Student: The target is guanyl-specific ribonuclease Sa, a bacterial enzyme that cuts RNA. What is the site like?

Tutor: It is mostly loops, with aromatic and positively charged side chains.

Student: The target sequence is: MALTAASSVFLGANATARETAPSVTDQMATVSVAELPREAQRTLTLIAQGGPFPYAKDGITFGNYEKRLPKMPRGYYHEYTVPTPGARNRGARRIICGGNQRAVDPCYYTQDHYNSFERIRE

The starting nanobody is: EVQLVESGGRLVRTGGSLRLSCAASGSISSIEGMGWFRQAPGKEREVVALIKTSDGIAWHADFVKGRFTISRDNAKNTVYLQMNSLKPEDTAVYYCAAEYKDKDNFYWGQGTQVTVSS

Modelled complex:
């Protein structure tokens, strides 16, 4: 039988789902500040101080176009480079923080160039 | 493309001073920051100091605090690293780097050797 897609019908548990879906952060892994790499901890310190930052793109707006973080107004998220030791480019590590440019909560950490995030908890 | 040419690396004694230069040419409008990295034998390349082309704000790594100063000559598209109170642990190849505006990559120079003898 040549029907190759029929078994992908997933019997989802949608019968008792609430009217509103849980927020993105309710489904997101967390990481403590102490568990972060040293470079990421230094980046958080610079964010709290308001810079100066090493990279020209540090502090620019993060658009969240793929909606991997909670939906917020344009300009809410700012991104910062977490240096990767030995890298000859900016690497794939970033911290994204919401709110004011000095805010360190909420902040999110990515190691894979924005493909997945962990919520940074104190 | 951007071309970066470093100069000024040499042998100096502990406590001495040295000034590195890096001239940028080519597609200058494609860069948004310039500065210096270094790599000592057996160690990872690390950022030393950077300066933004948009506002001239400089950043210096903690390990060179108060000893090194980055500056820029806007007319010549040249950045300098003034290195004072040199220590043997400052021995490294120093690389000029320029940040692309629209990419995560850097333009790199060939490097200039700084050796600090006791």
């Amino acid at each position: 039988m040549a029907l190759t897609a029929a078994s992908s019908v997933f019997l989802g548990a949608n019968a008792t789902a609430r009217e509103t879906a849980p927020s993105v952060t309710d489904q997101m892994a967390t990481v403590s500040v102490a568990e972060l790499p040293r470079e990421a901890q230094r980046t958080l310190t610079l964010i709290a101080q308001g810079g100066p930052f090493p990279y020209a793109k540090d502090g620019i707006t993060f658009g969240n176009y793929e909606k991997r973080l909670p939906k917020m107004p344009r300009g809410y998220y700012h991104e910062y480079t977490v240096p990767t030791p030995g890298a000859r480019n900016r690497g794939a590590r970033r911290i994204i923080c919401g709110g004011n440019q000095r805010a360190v909560d909420p902040c999110y950490y990515t190691q894979d160039h924005y493909n997945s995030f962990e919520r940074i908890r104190e | 493309e951007v071309q970066l040419v470093e100069s000024g690396g040499r042998l100096v004694r502990t406590g001495g001073s040295l000034r590195l230069s890096c001239a940028a040419s080519g597609s200058i409008s494609s860069i948004e920051g310039m500065g210096w990295f270094r790599q000592a034998p057996g160690k990872e390349r690390e950022v030393v100091a950077l300066i933004k082309t948009s506002d001239g704000i400089a950043w210096h790594a903690d390990f060179v605090k108060g000893r090194f100063t980055i500056s820029r000559d806007n007319a010549k598209n040249t950045v300098y690293l003034q290195m004072n109170s040199l220590k043997p642990e400052d021995t490294a190849v120093y690389y000029c780097a320029a940040e692309y505006k629209d990419k995560d990559n850097f333009y790199w120079g060939q490097g200039t050797q700084v050796t600090v003898s006791s």

How are its mutants judged?

Tutor: Each is compared with the reference, the best design so far. All structures and outcomes here are computed, not measured. Numbering runs sequentially along each chain, without an antibody scheme.

Student: What does I57L+N105F do?

Tutor: It gives a poorer predicted binder. It reshapes a hydrophobic side chain in CDR2 and puts a ring in CDR3. Neither the start nor this mutant is placed reliably on the target, so contacts offer no explanation.

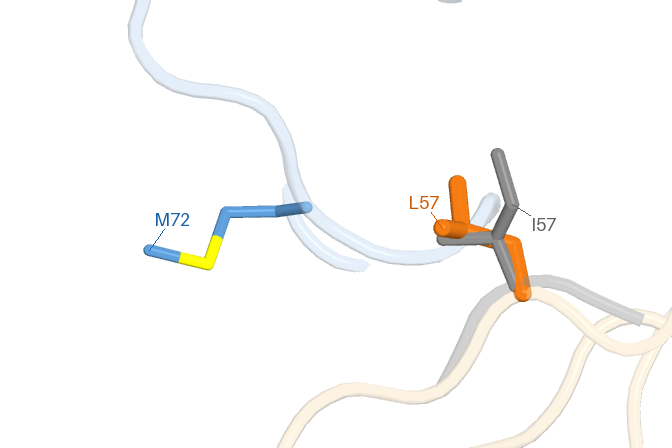
I57L near target Met72, with the old binder laid onto the new pose, the old side chain gray, the new orange and target residues blue. These views use one predicted model apiece and draw its polar contacts as dashes; a bond that most other predictions lack is treated as absent in the text.

Student: And D104E, in CDR3?

Tutor: It is expected to hurt. The acid keeps its charge and grows by one carbon, but its partners are uncertain.

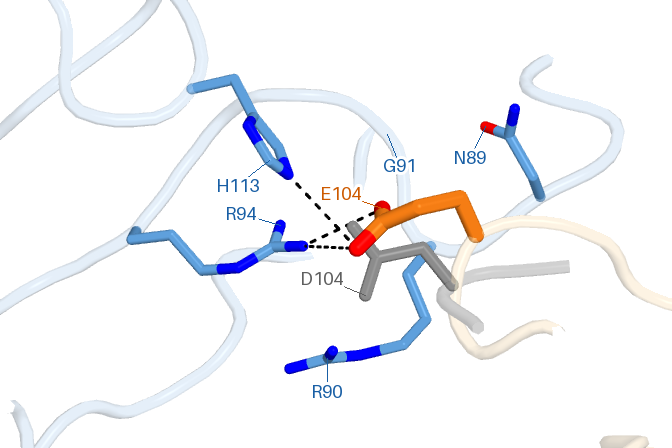
D104E near target Arg90, Arg94 and His113.

Student: What about K52V+K103Q?

Tutor: That is inferior by the score. CDR2 and CDR3 each lose a positive charge, and no dependable binding mode emerges.

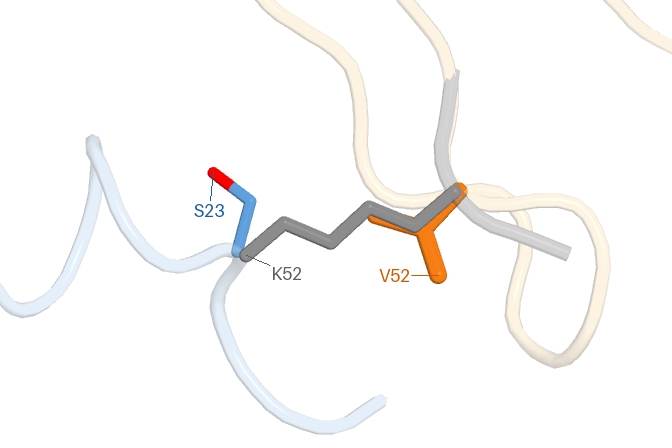
K52V near target Ser23, with the old binder laid onto the new pose.

Student: How does E99D fare?

Tutor: The modelled interaction gets weaker. This CDR3 acid becomes shorter, with the docking still unresolved.

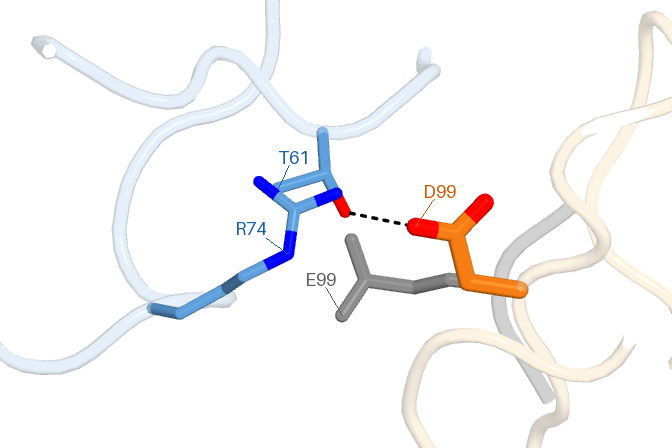
E99D near target Thr61 and Arg74, with the old binder overlaid on the new pose.

Student: And E99A+F106Q?

Tutor: The pair is predicted to be harmful. CDR3 gives up an acid and an aromatic ring, but there are no trustworthy contacts to compare.

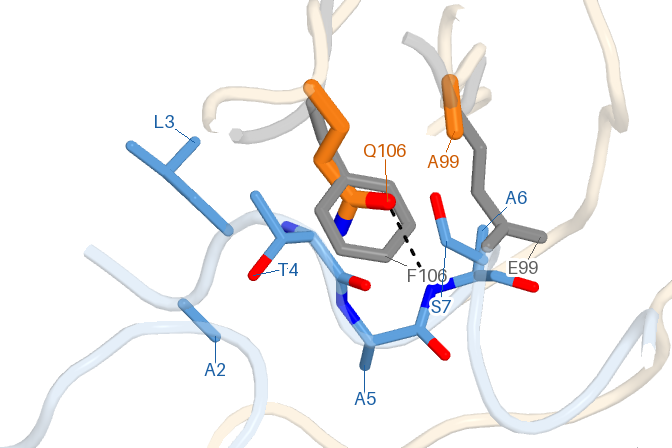
E99A+F106Q near target Ala2 through Ser7, with the old binder laid onto the new pose.

Student: What of K103D+D104S?

Tutor: It is a poorer predicted binder. In effect, CDR3 loses a lysine and its acid moves back one place. The placement stays doubtful.

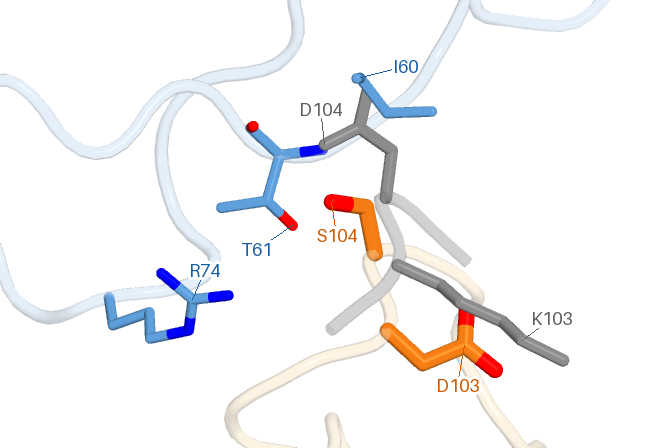
K103D+D104S near target Ile60, Thr61 and Arg74, with the old binder overlaid on the new pose.

Student: And G33M, in CDR1?

Tutor: It is expected to hurt, so the start remains the reference. A long side chain replaces flexible glycine, in a model too uncertain to explain the loss.

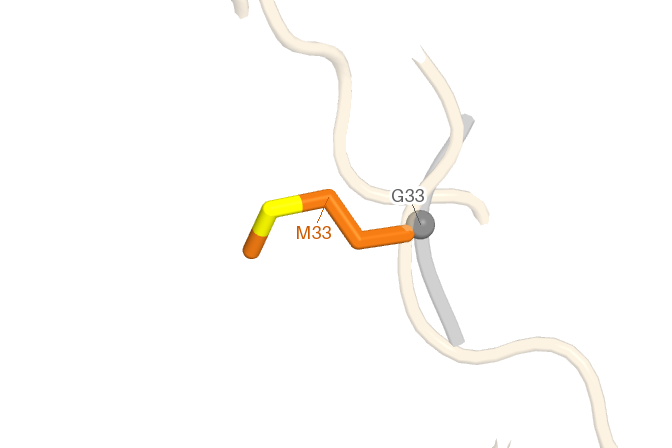
G33M, with the old binder laid onto the new pose and no target residue close enough to draw.

Student: What does E32D+W59F do?

Tutor: The modelled interaction gets much stronger, and this becomes the reference. The binder now docks confidently. Its Asp32, in CDR1, rests against target Ala56, while its Phe59, in CDR2, meets target Phe53 and Pro54. A phenyl ring suits that nonpolar patch, though this comparison cannot divide the credit.

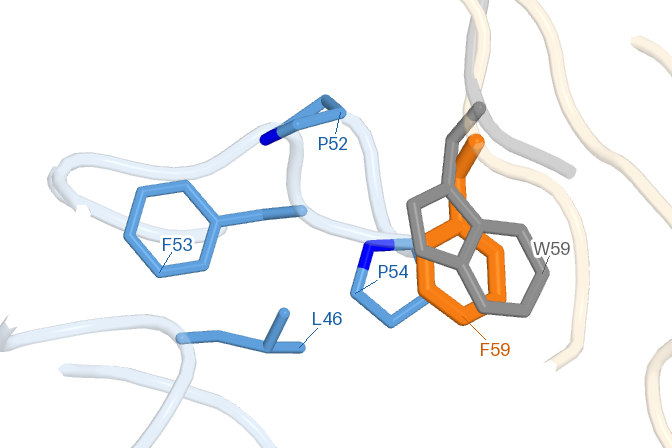
W59F beside target Leu46, Pro52, Phe53 and Pro54.

Student: And F59V+D102G?

Tutor: It is a far poorer predicted binder, with no reliable placement. Valine may be too small to cover target Phe53 and Pro54. Binder Asp102 only grazes target Lys57 in the reference, but glycine there could loosen CDR3.

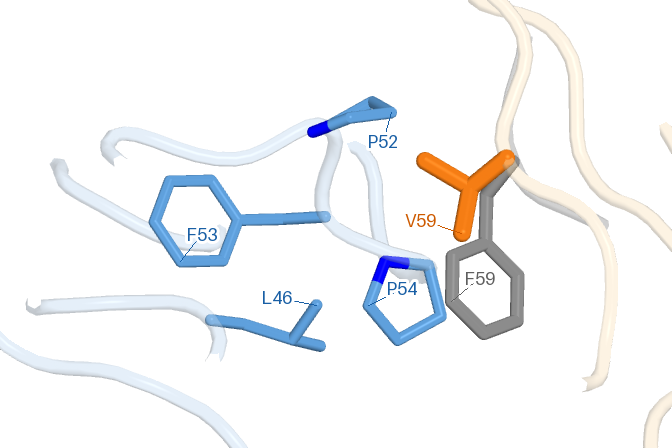
F59V near target Phe53 and Pro54, with the mutant laid onto the earlier design's pose.

Student: How about S30G+K103S?

Tutor: It is far inferior by the score, and the docking becomes uncertain. In the reference, Ser30 in CDR1 has no steady target partner, and binder Lys103 hydrogen-bonds to target Lys57 through its backbone. Those contacts don't explain such a large drop.

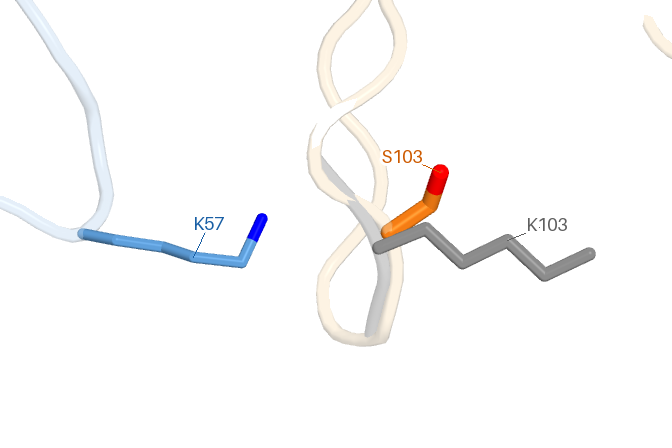
K103S beside target Lys57.

Student: What about F59W alone?

Tutor: It is predicted to be harmful. Tryptophan still lies against target Phe53 and Pro54. Binder Leu50 gains contact with target Tyr55, while framework Glu44 loses target Pro85. This isolates a preference for phenylalanine, perhaps because the larger ring shifts how the binder sits.

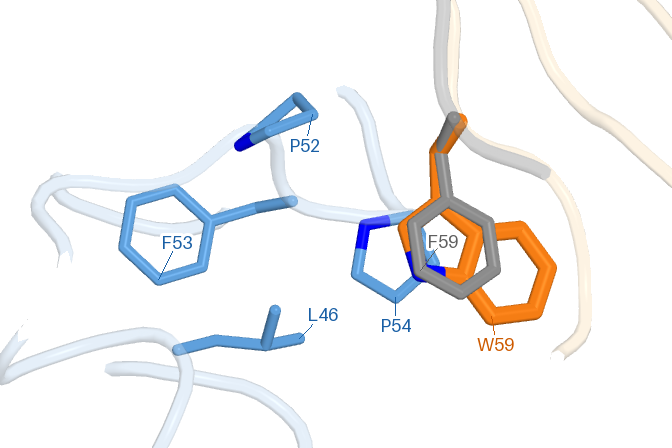
F59W beside target Leu46, Pro52, Phe53 and Pro54.

Student: And D32E+Y100Q?

Tutor: That is a better predicted binder, and both changes carry forward. Back at binder position 32, glutamate keeps the contact with target Ala56 and adds packing and a salt bridge with target Lys57, plausibly through its longer reach. Gln100, in CDR3, makes the same backbone hydrogen bond to that lysine as tyrosine does. The salt bridge is a tempting explanation, but either change could contribute.

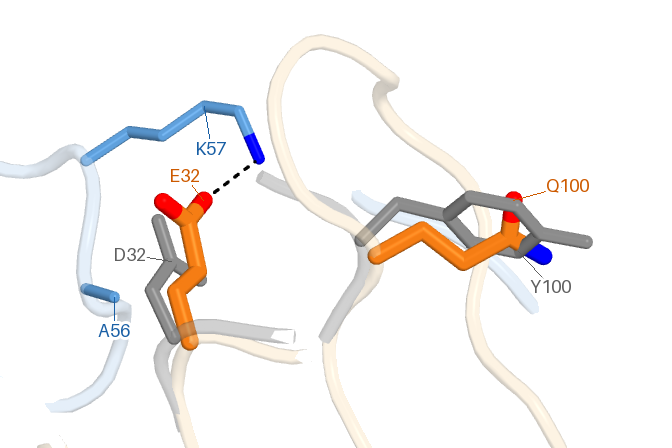
D32E+Y100Q beside target Ala56 and Lys57.

Student: What does D104N+F106L do?

Tutor: The modelled interaction gets weaker. Binder Asp104 forms salt bridges with target Arg90 and Arg94 and a hydrogen bond to target His113. Asparagine keeps the packing and backbone pairing with Arg90, and hydrogen-bonds to Arg94 and the backbone of target Gly91, but the salt bridges and histidine bond disappear.

Binder Leu106 touches target Tyr55 and Asn89 as phenylalanine does, but misses Arg90. Elsewhere, binder Leu50 and Glu99 gain contacts, while binder Glu32 and Lys103 lose some with target Lys57. The missing charge is a likely cause, though it is not isolated.

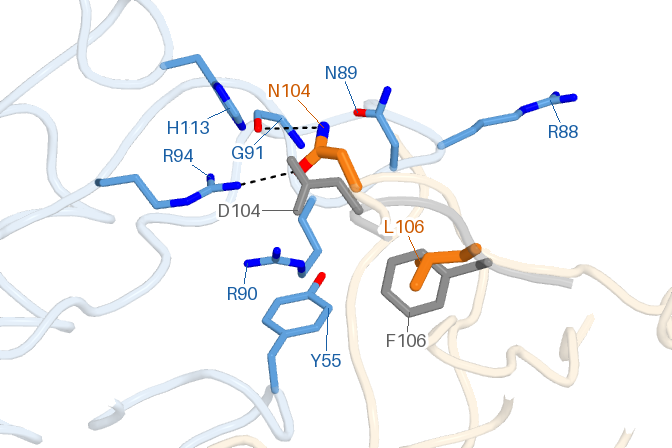
D104N+F106L among target Tyr55, Asn89, Arg90, Arg94 and His113.

Student: And F59W+D104W?

Tutor: It is expected to hurt badly, and the binder has no dependable position. Beyond enlarging the ring beside target Phe53, it replaces the acid serving target Arg90 and Arg94 with a bulky, neutral group that probably fits poorly.

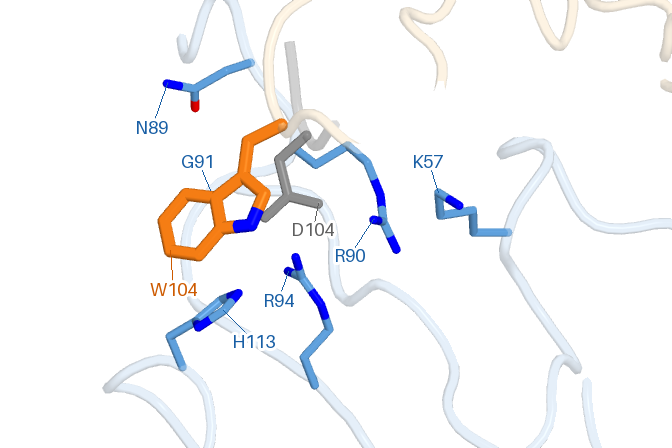
D104W near target Lys57, Arg90, Arg94 and His113.

Student: How does N105Y fare?

Tutor: It is a much poorer predicted binder, and confidence in the docking is lost. Binder Asn105 only brushes target Asn89, so lost contacts explain little. A large ring may be hard to accommodate there.

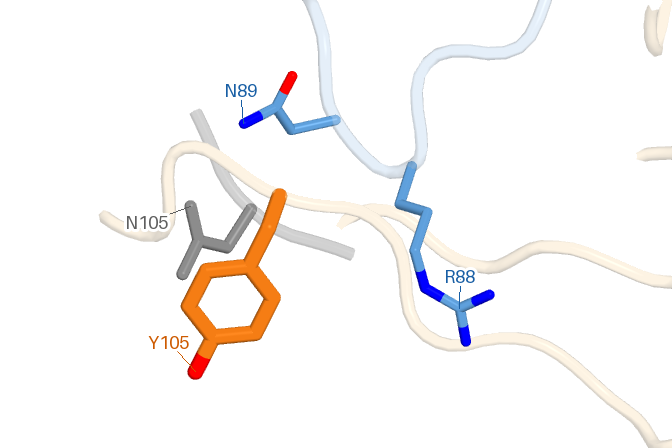
N105Y near target Arg88 and Asn89.

Student: What about D104S?

Tutor: The modelled interaction gets far weaker, with no reliable placement left. Short, neutral serine cannot form salt bridges with target Arg90 and Arg94. As a single change, it points directly to the importance of binder Asp104.

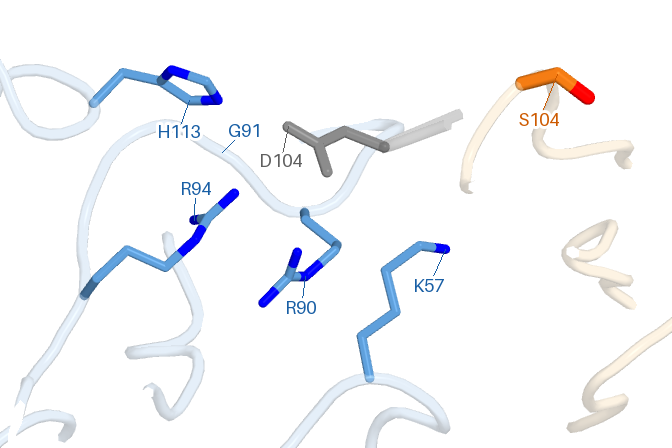
D104S near target Arg90, Arg94 and His113, with the mutant laid onto the earlier design's pose.

Student: And K103S alone?

Tutor: It is predicted to be helpful and joins the reference. The backbone hydrogen bond to target Lys57 persists, and removing a positive charge near that lysine may ease repulsion. The drop with S30G+K103S may therefore reflect the glycine, or that reference's different residues at 32 and 100.

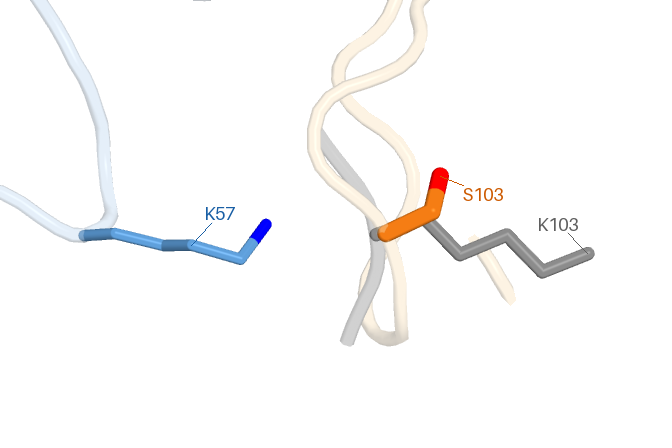
K103S beside target Lys57.

Student: What does E32S+F59W do?

Tutor: It is inferior by the score. Binder Ser32 loses the salt bridge to target Lys57 and hardly reaches target Ala56, while Trp59 keeps the contacts with target Phe53 and Pro54. Binder Leu50, Lys52 and Lys101 gain contacts, but these apparently do not compensate.

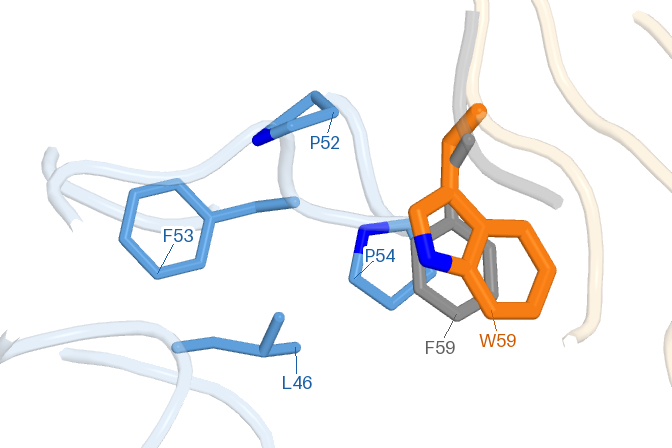
F59W beside target Leu46, Pro52, Phe53 and Pro54.

Student: And K101Y+N105E?

Tutor: It is predicted to be harmless but no real gain, so the reference stays. In CDR3, Lys101 only grazes target Lys57, and Tyr101 has no steady partner. Binder Glu105 packs against target Asn89 and hydrogen-bonds to it. The two effects may be small, or may cancel.

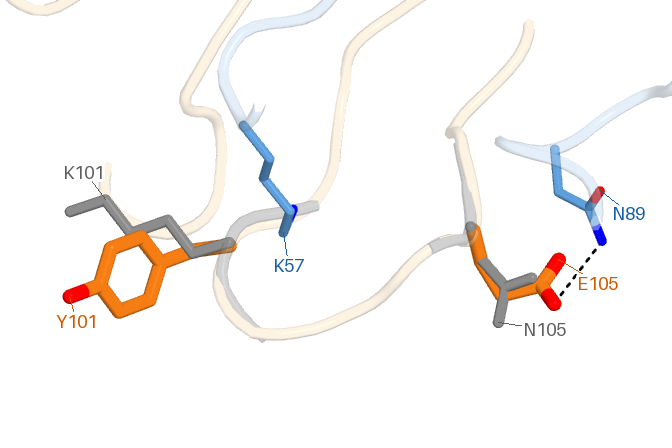
K101Y+N105E near target Lys57 and Asn89.

Student: Which design is best overall?

Tutor: The one carrying W59F+Y100Q+K103S, a far better predicted binder than the start, with a confidently modelled interface.

Its sequence is: EVQLVESGGRLVRTGGSLRLSCAASGSISSIEGMGWFRQAPGKEREVVALIKTSDGIAFHADFVKGRFTISRDNAKNTVYLQMNSLKPEDTAVYYCAAEQKDSDNFYWGQGTQVTVSS

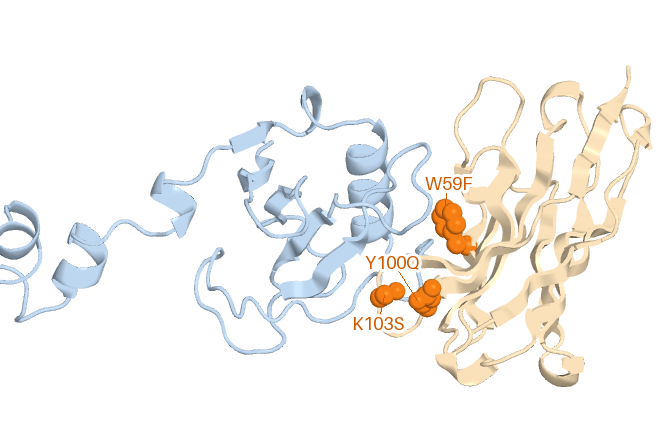
The final complex, with the target pale blue, the binder pale orange and side chains that differ from the start as orange spheres.

Student: What does this target want from a binder?

Tutor: The predictions favor acids facing its positive charges and rings on its nonpolar patches. Binder Asp104 engages target Arg90, Arg94 and His113, and binder Glu32 pairs with target Lys57. Binder Phe59 covers target Phe53 and Pro54, while binder Phe106 meets target Tyr55 and Asn89. Binder positions 100 and 103 hold target Lys57 through their backbones, with small, neutral serine preferred to lysine at 103 in the final setting.

Binder Leu50, Lys52 and Glu99 line target Pro54 through Ala56, and framework Glu44, Arg45 and Trp108 meet the target loop from Pro85 to Arg88, though these mutants say little about the best side chains there.

The predictions argue against replacing the binder's Asp104, or putting tryptophan at 59 or tyrosine at 105. Valine at 59 and serine at 32 also look unfavorable, but that evidence comes only from paired changes.